User: The target is a bacterial plasmid maintenance system killer protein. Where does my 64-residue minibinder sit on it?

Target: MIKTFADRRTADIFAGKPVRKGFPGDIIDVARRKLDMLDSVTTLESLKLPPSNRLHLLKGDRKGQHAIWINSQWPLCFVWRDADAYDVEIVDYH

Starting binder: RMKTEDEIQREFSEQVSYYRRLLALLRAAGDSEANRRMIAKIERKKKRAPRGWFAALEKLLAAQ

This is the structural model for those sequences.
């Protein structure tokens, strides 16, 4: 289950609130579907399906975080602990 | 005909979003035995929803 967000834009997308800037409008629906998936699974392994999620561990400044793809330019980053996701954030890799 | 990955994910997202909203309304409605029973029922449905989603997704991937 999602417990915390790292930014308000990601939280607003999950809540279905308007997002005024910072994300392409065409990814909002996909982003919300990925967030619903993240909120619903109880194991990190579950996020390996579908393979298009590209579940992976992050390095460097985000060491200890995982990511799944909304697309290759917009990872959804989070810390996984027990059955919960923390510091959930859609990141701009541009 | 077989559902696409996008259709499976959209249907799942709609289902769990509905449960989340219903739980929020029930929790806001006050503390009663009827409300606690309904909350437990909806939480169980929401917890089980990934099983149907994974089954549908595995079937699609096996057909490819």
């Amino acid at each position: 289950m999602i417990k915390t967000f790292a930014d308000r834009r990601t939280a607003d997308i999950f809540a279905g609130k308007p997002v005024r800037k910072g994300f392409p409008g065409d990814i909002i629906d996909v982003a919300r579907r990925k967030l619903d998936m993240l909120d619903s699974v109880t194991t990190l392994e579950s996020l390996k399906l579908p393979p298009s999620n590209r579940l992976h561990l992050l390095k460097g400044d985000r060491k200890g975080q995982h990511a799944i793809w909304i697309n290759s330019q917009w990872p959804l980053c989070f810390v996984w602990r027990d059955a919960d996701a923390y510091d959930v954030e859609i990141v701009d890799y541009h | 005909r077989m559902k696409t990955e996008d259709e499976i994910q959209r249907e799942f997202s709609e289902q769990v979003s509905y449960y989340r909203r219903l739980l929020a309304l029930l929790r806001a409605a006050g503390d009663s035995e009827a409300n606690r029973r309904m909350i437990a029922k909806i939480e169980r449905k929401k917890k089980r929803a990934p099983r149907g989603w994974f089954a549908a997704l595995e079937k699609l991937l096996a057909a490819q």

Reply: On a mostly helical site. Binder helix 1 crosses the target's charged Arg33, Asp36 and Asp39, while helix 2 covers its nonpolar Met37, Val41, Leu49 and Pro50. All structures and binding outcomes here are computed, not measured.

User: Where does the binder mutation p.Gln9Asp land relative to the start?

Reply: Far below it in predicted binding. Gln9, in helix 1, rests against target Arg33 and Met37, but the variant cannot be placed reliably. A short, charged side chain may be costly to bury there.

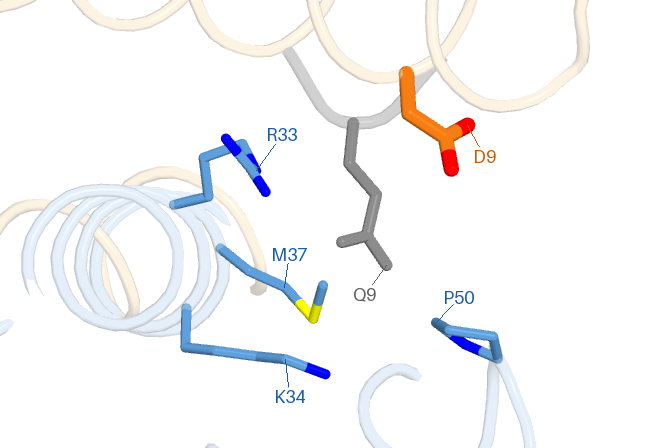
p.Gln9Asp overlaid on the earlier pose, with the old side chain gray, the new one orange, and target Arg33, Lys34, Met37 and Pro50 blue. Throughout, dashed lines are the polar contacts of just the one model drawn; the description keeps to bonds found in a majority of the models.

User: Does p.Gln9Asp/p.Val16Ile/p.Phe54Arg make the binder stick better?

Reply: No, predicted binding is far worse, with no dependable pose. Originally, Val16 meets target Asp36, and Phe54 covers target Val41, Ser46 and Leu49. Arginine may suit that largely oily patch poorly, but Asp9 is already damaging alone.

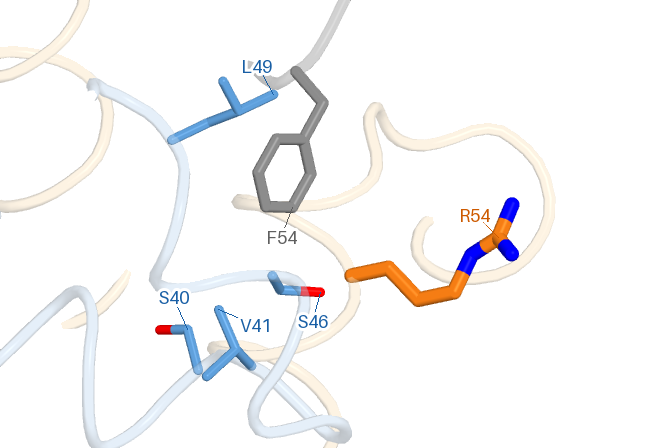
p.Phe54Arg overlaid on the earlier pose, near target Val41, Ser46 and Leu49.

User: Say whether p.Gln9Phe/p.Pro50Val/p.Glu58Arg raises binding.

Reply: It does in the predictions, becoming the best design so far, and all three mutations carry forward. Phe9 keeps glutamine's contacts and adds target Lys34. In helix 2, Arg58 settles against target Leu49, while Val50 only grazes target Ser40. Binder Ser17 loses its hydrogen bond to target Asp36. Extra packing plausibly helps, though no mutation is isolated.

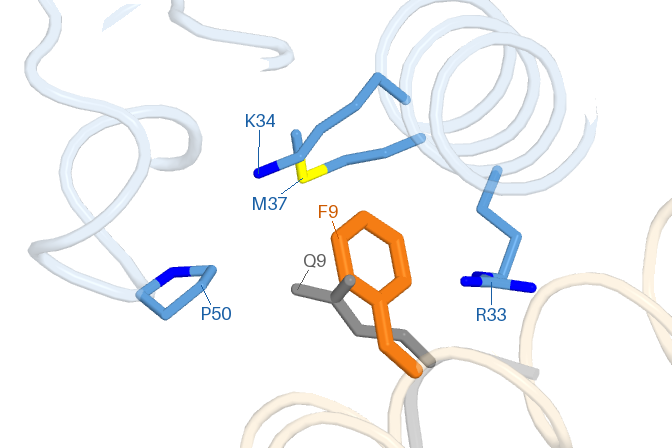
p.Gln9Phe beside target Arg33, Lys34 and Met37.

User: Characterise the binding outcome of adding p.Ser17Tyr.

Reply: Impaired binding is predicted, so Ser17 stays. Serine hardly reaches target Asp36, and tyrosine merely brushes it and target Ala15, Gly16 and Arg32. Binder Arg20 gains a backbone hydrogen bond to target Phe14 but loses its salt bridge to target Asp39, suggesting the ring disturbs its neighbours.

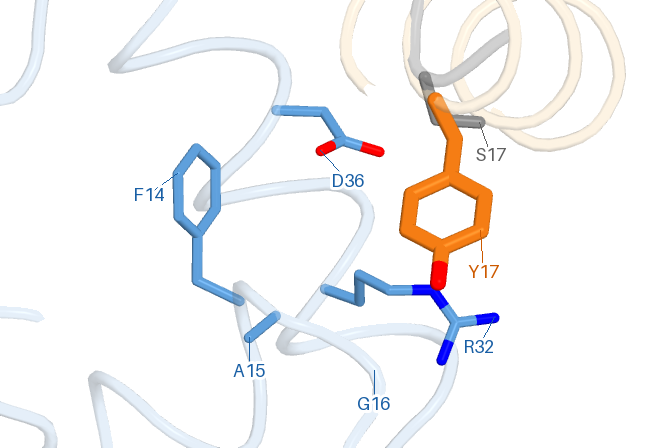
p.Ser17Tyr near target Ala15, Gly16, Arg32 and Asp36.

User: What would you expect p.Ala63Gln to do to binding strength?

Reply: Probably nothing: the prediction is about level, and Ala63 stays. Neither side chain, near the end of helix 2, makes lasting contact with the target.

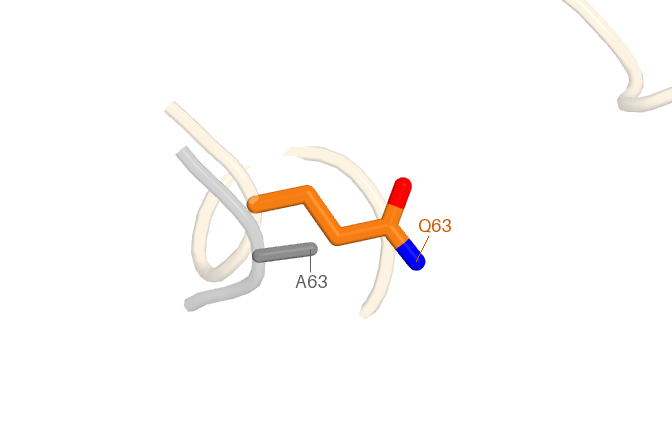
p.Ala63Gln, with no target residue close enough to draw.

User: Does p.Glu5Tyr/p.Phe9Tyr/p.Phe12His sacrifice binding strength?

Reply: Yes, predicted strength falls sharply. Tyr5 lacks glutamate's hydrogen bond to target Ser52, Tyr9 trades target Lys34 for target Pro50, and His12 loses phenylalanine's contact with target Met37. Any of these helix 1 changes could contribute.

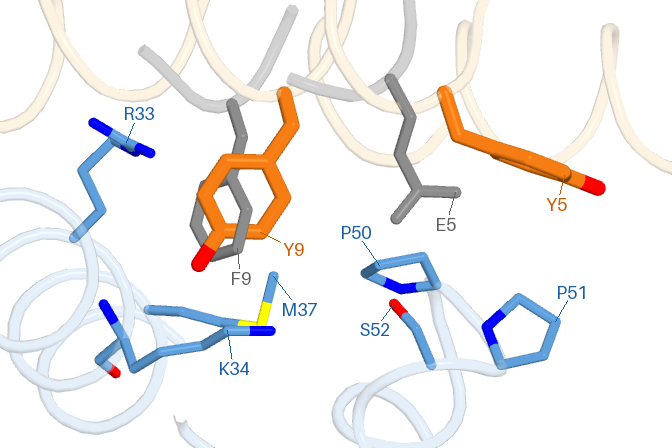
p.Glu5Tyr/p.Phe9Tyr near target Arg33, Met37, Pro50 and Ser52.

User: Where does p.Glu5Tyr/p.Phe9Tyr/p.Phe12Trp land against the best design so far?

Reply: Far below it, as modelled. Tyr5 lies against target Pro50 and Pro51, and Tyr9 keeps phenylalanine's partners. As in the previous round, the bond to target Ser52 and position 12's contact with target Met37 disappear, so aromatic bulk seems no substitute.

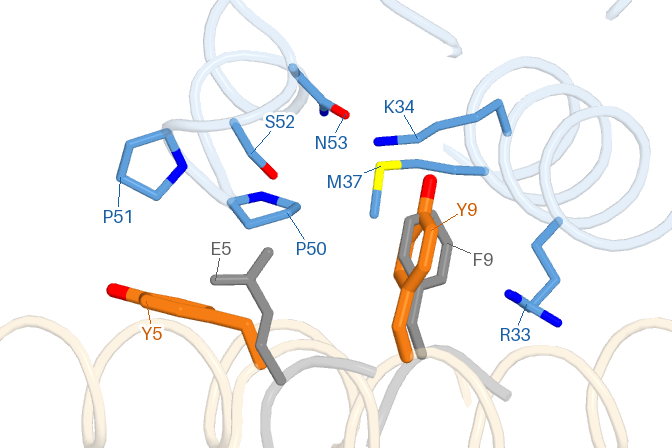
p.Glu5Tyr/p.Phe9Tyr near target Lys34, Met37, Pro50 and Pro51.

User: Does p.Phe12Asn/p.Ser13Lys/p.Arg20Met give a better grip?

Reply: No, computed binding is much worse, and the pose is uncertain. Besides removing the Phe12 ring, this replaces Ser13, which hydrogen-bonds to target Asp36, and Arg20, which forms salt bridges with target Asp36 and Asp39. Methionine cannot supply that charge pairing.

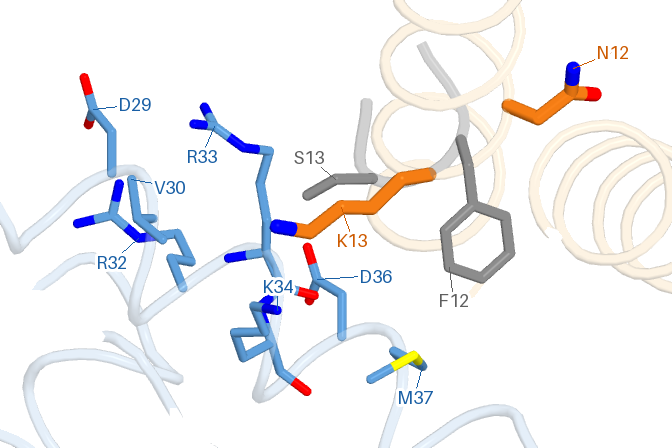
p.Phe12Asn/p.Ser13Lys overlaid on the earlier pose, near target Arg33, Asp36 and Met37.

User: Say whether p.Phe9Trp/p.Arg10Thr/p.Ser17Asn raises binding.

Reply: It doesn't; it greatly lowers predicted binding. Thr10 largely lets go of target Arg33, yet Trp9 adds target Pro50 and Asn17 hydrogen-bonds to target Asp36. The contacts don't readily explain so large a drop.

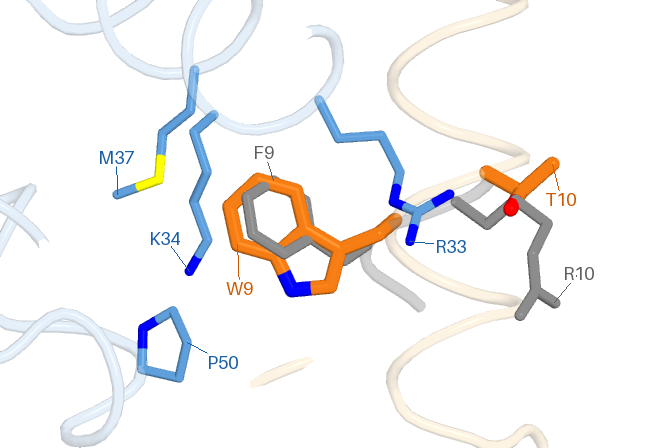
p.Phe9Trp/p.Arg10Thr beside target Arg33, Lys34, Met37 and Pro50.

User: Characterise the outcome of p.Phe12Ala.

Reply: Severely impaired binding is predicted, with no trustworthy placement. Phe12 leans on target Met37, and trimming it to a methyl group may leave a gap or weaken the binder's own packing.

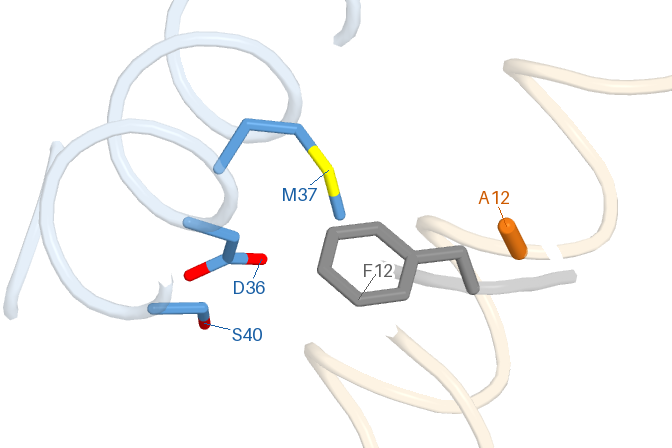
p.Phe12Ala near target Asp36, Met37 and Ser40.

User: What would you expect from p.Arg10Val/p.Phe12Tyr/p.Phe54Ala?

Reply: Much weaker binding is expected. Val10 scarcely reaches target Arg33, Tyr12 loses target Met37, and Ala54 gives up target Val41 and Ser46. Thinner packing on both helices is a likely cause.

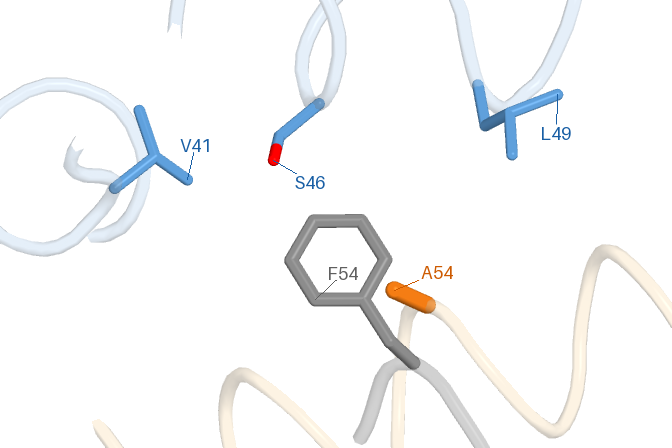
p.Phe54Ala opposite target Val41, Ser46 and Leu49.

User: Does p.Phe9Ile/p.Arg20Lys/p.Val50Ala sacrifice strength?

Reply: Yes, a large loss is predicted. Ile9 swaps target Lys34 for target Pro50, while Ala50, like valine, skims target Ser40. Lys20 pairs with target Asp36 but not Asp39, so arginine's broader charged group may span the two acids better.

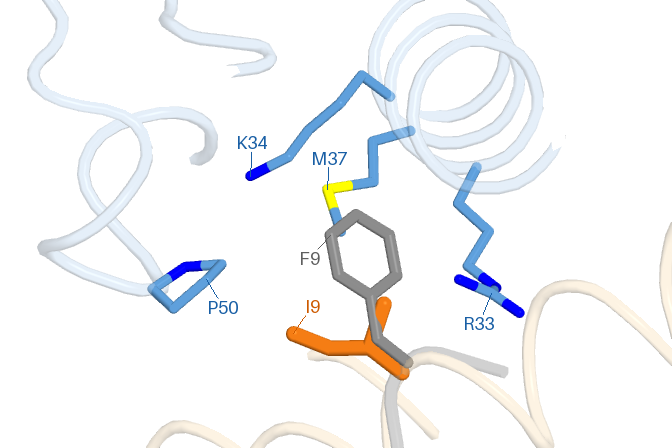
p.Phe9Ile beside target Arg33, Lys34, Met37 and Pro50.

User: Where does p.Arg20Glu land?

Reply: Far below the best design so far in the predictions, without a reliable pose. Arg20 touches target Phe14 and bridges target Asp36 and Asp39. Glutamate presumably turns that charge attraction into repulsion.

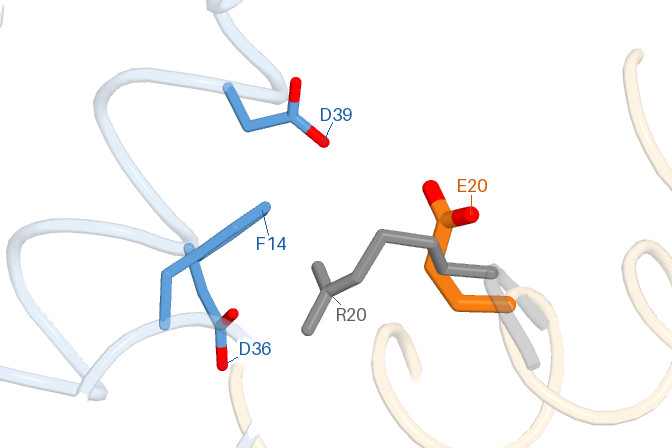
p.Arg20Glu near target Phe14, Asp36 and Asp39.

User: Does p.Phe9Asp/p.Ser13Tyr/p.Arg20Ile make it stick better?

Reply: No, modelled binding is far worse. Asp9 makes only glancing contact with target Arg33 and Met37. Tyr13 and Ile20 both press on target Asp36 without the former hydrogen bond and salt bridges, probably leaving that acid covered but unpaired.

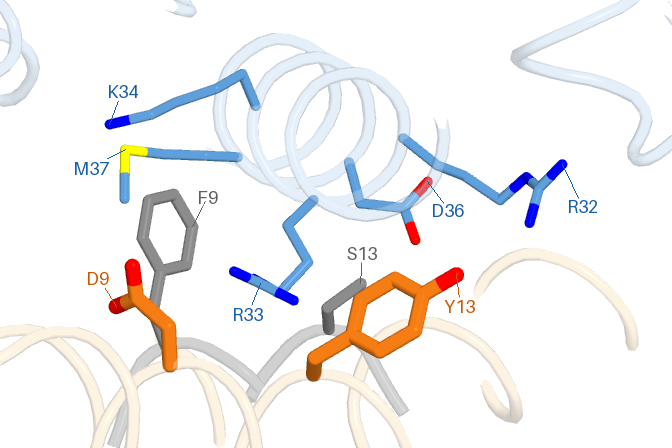
p.Phe9Asp/p.Ser13Tyr near target Arg32, Arg33, Asp36 and Met37.

User: Say whether p.Arg10Leu raises binding.

Reply: It does, by a large predicted margin, and this becomes the best design so far. Arg10 in helix 1 holds a positive charge beside target Arg33. Leucine keeps the packing and plausibly relieves repulsion. Binder Phe9, Val50 and Trp53 also gain contact with target Pro50, Ser40 and Asp36 respectively, though Phe12 leaves target Met37.

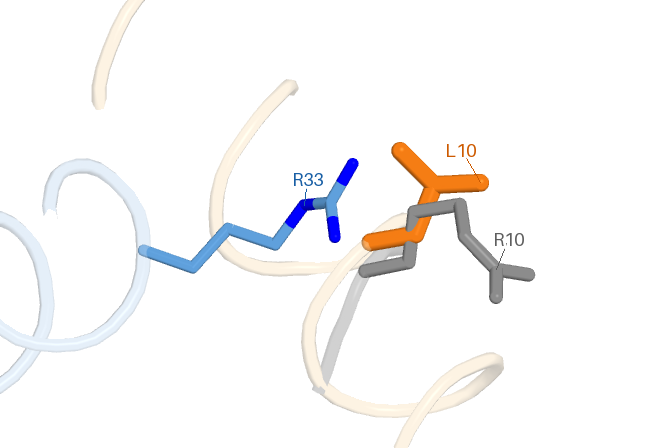
p.Arg10Leu beside target Arg33.

User: Characterise the outcome of p.Leu10Arg/p.Arg51Glu/p.Leu61Ala.

Reply: Predicted binding is essentially unchanged, so none carries forward. Arg10 still lies against target Arg33, position 51 has no stable target contact either way, and Ala61 loses leucine's packing against target Leu49 and Pro51. The contacts don't explain why restoring arginine is tolerated, so leucine's advantage may depend on context.

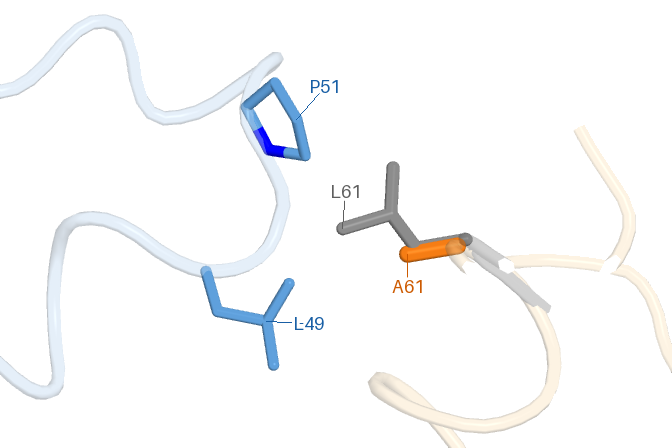
p.Leu61Ala near target Leu49 and Pro51.

User: What would you expect p.Glu5Phe/p.Leu10His/p.Phe54Gln to do?

Reply: Weaken binding greatly, by prediction. The pose shifts, and Phe5 lacks the bond to target Ser52, though His10 still meets target Arg33. Gln54 hydrogen-bonds to the backbone of target Ser40 instead of covering target Met37, Val41, Ser46 and Leu49, probably a poor exchange.

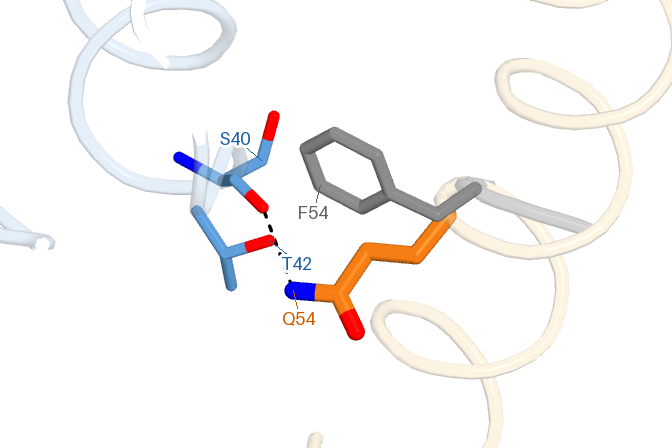
p.Phe54Gln near target Ser40 and Thr42, with the old binder overlaid on the new pose.

User: Which design is best overall?

Reply: The one carrying p.Gln9Phe/p.Arg10Leu/p.Pro50Val/p.Glu58Arg. It is predicted to bind far better than the start, with a confidently modelled interface.

Final binder: RMKTEDEIFLEFSEQVSYYRRLLALLRAAGDSEANRRMIAKIERKKKRAVRGWFAALRKLLAAQ

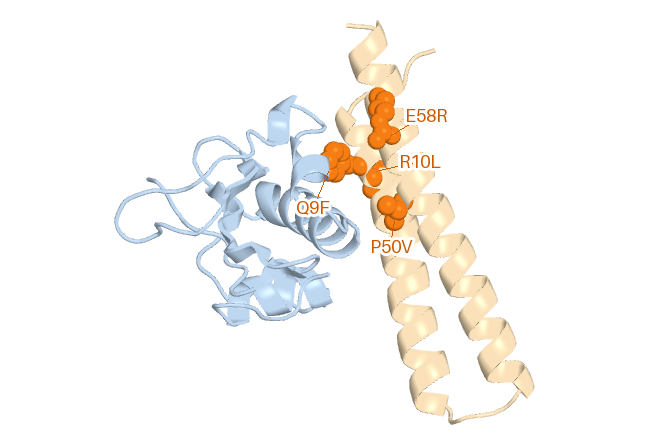
The final complex, with the target pale blue, the binder pale orange, and side chains that differ from the start as orange spheres.

User: What does this target want from a binder?

Reply: On helix 1, the predictions favor nonpolar Phe9 and Leu10 against target Arg33, with Phe9 also covering target Met37. Polar partners flank them: Glu5 for target Ser52, a small Ser13 for target Asp36, and Arg20 for target Asp36 and Asp39. Phe12 appears worth keeping despite lacking steady target contact in the final model.

On helix 2, they favor large hydrophobic side chains, with Trp53, Phe54 and Leu57 over the target's Met37, Val41, Leu49 and Pro50 patch. Binder Val50, Arg58 and Leu61 add packing, though none of these helix 2 positions is tested alone.

They disfavor acids at binder positions 9 and 20, alanine at 12 and tyrosine at 17. On the weaker evidence of combined mutations, they also disfavor replacing Glu5, Ser13 or Phe54.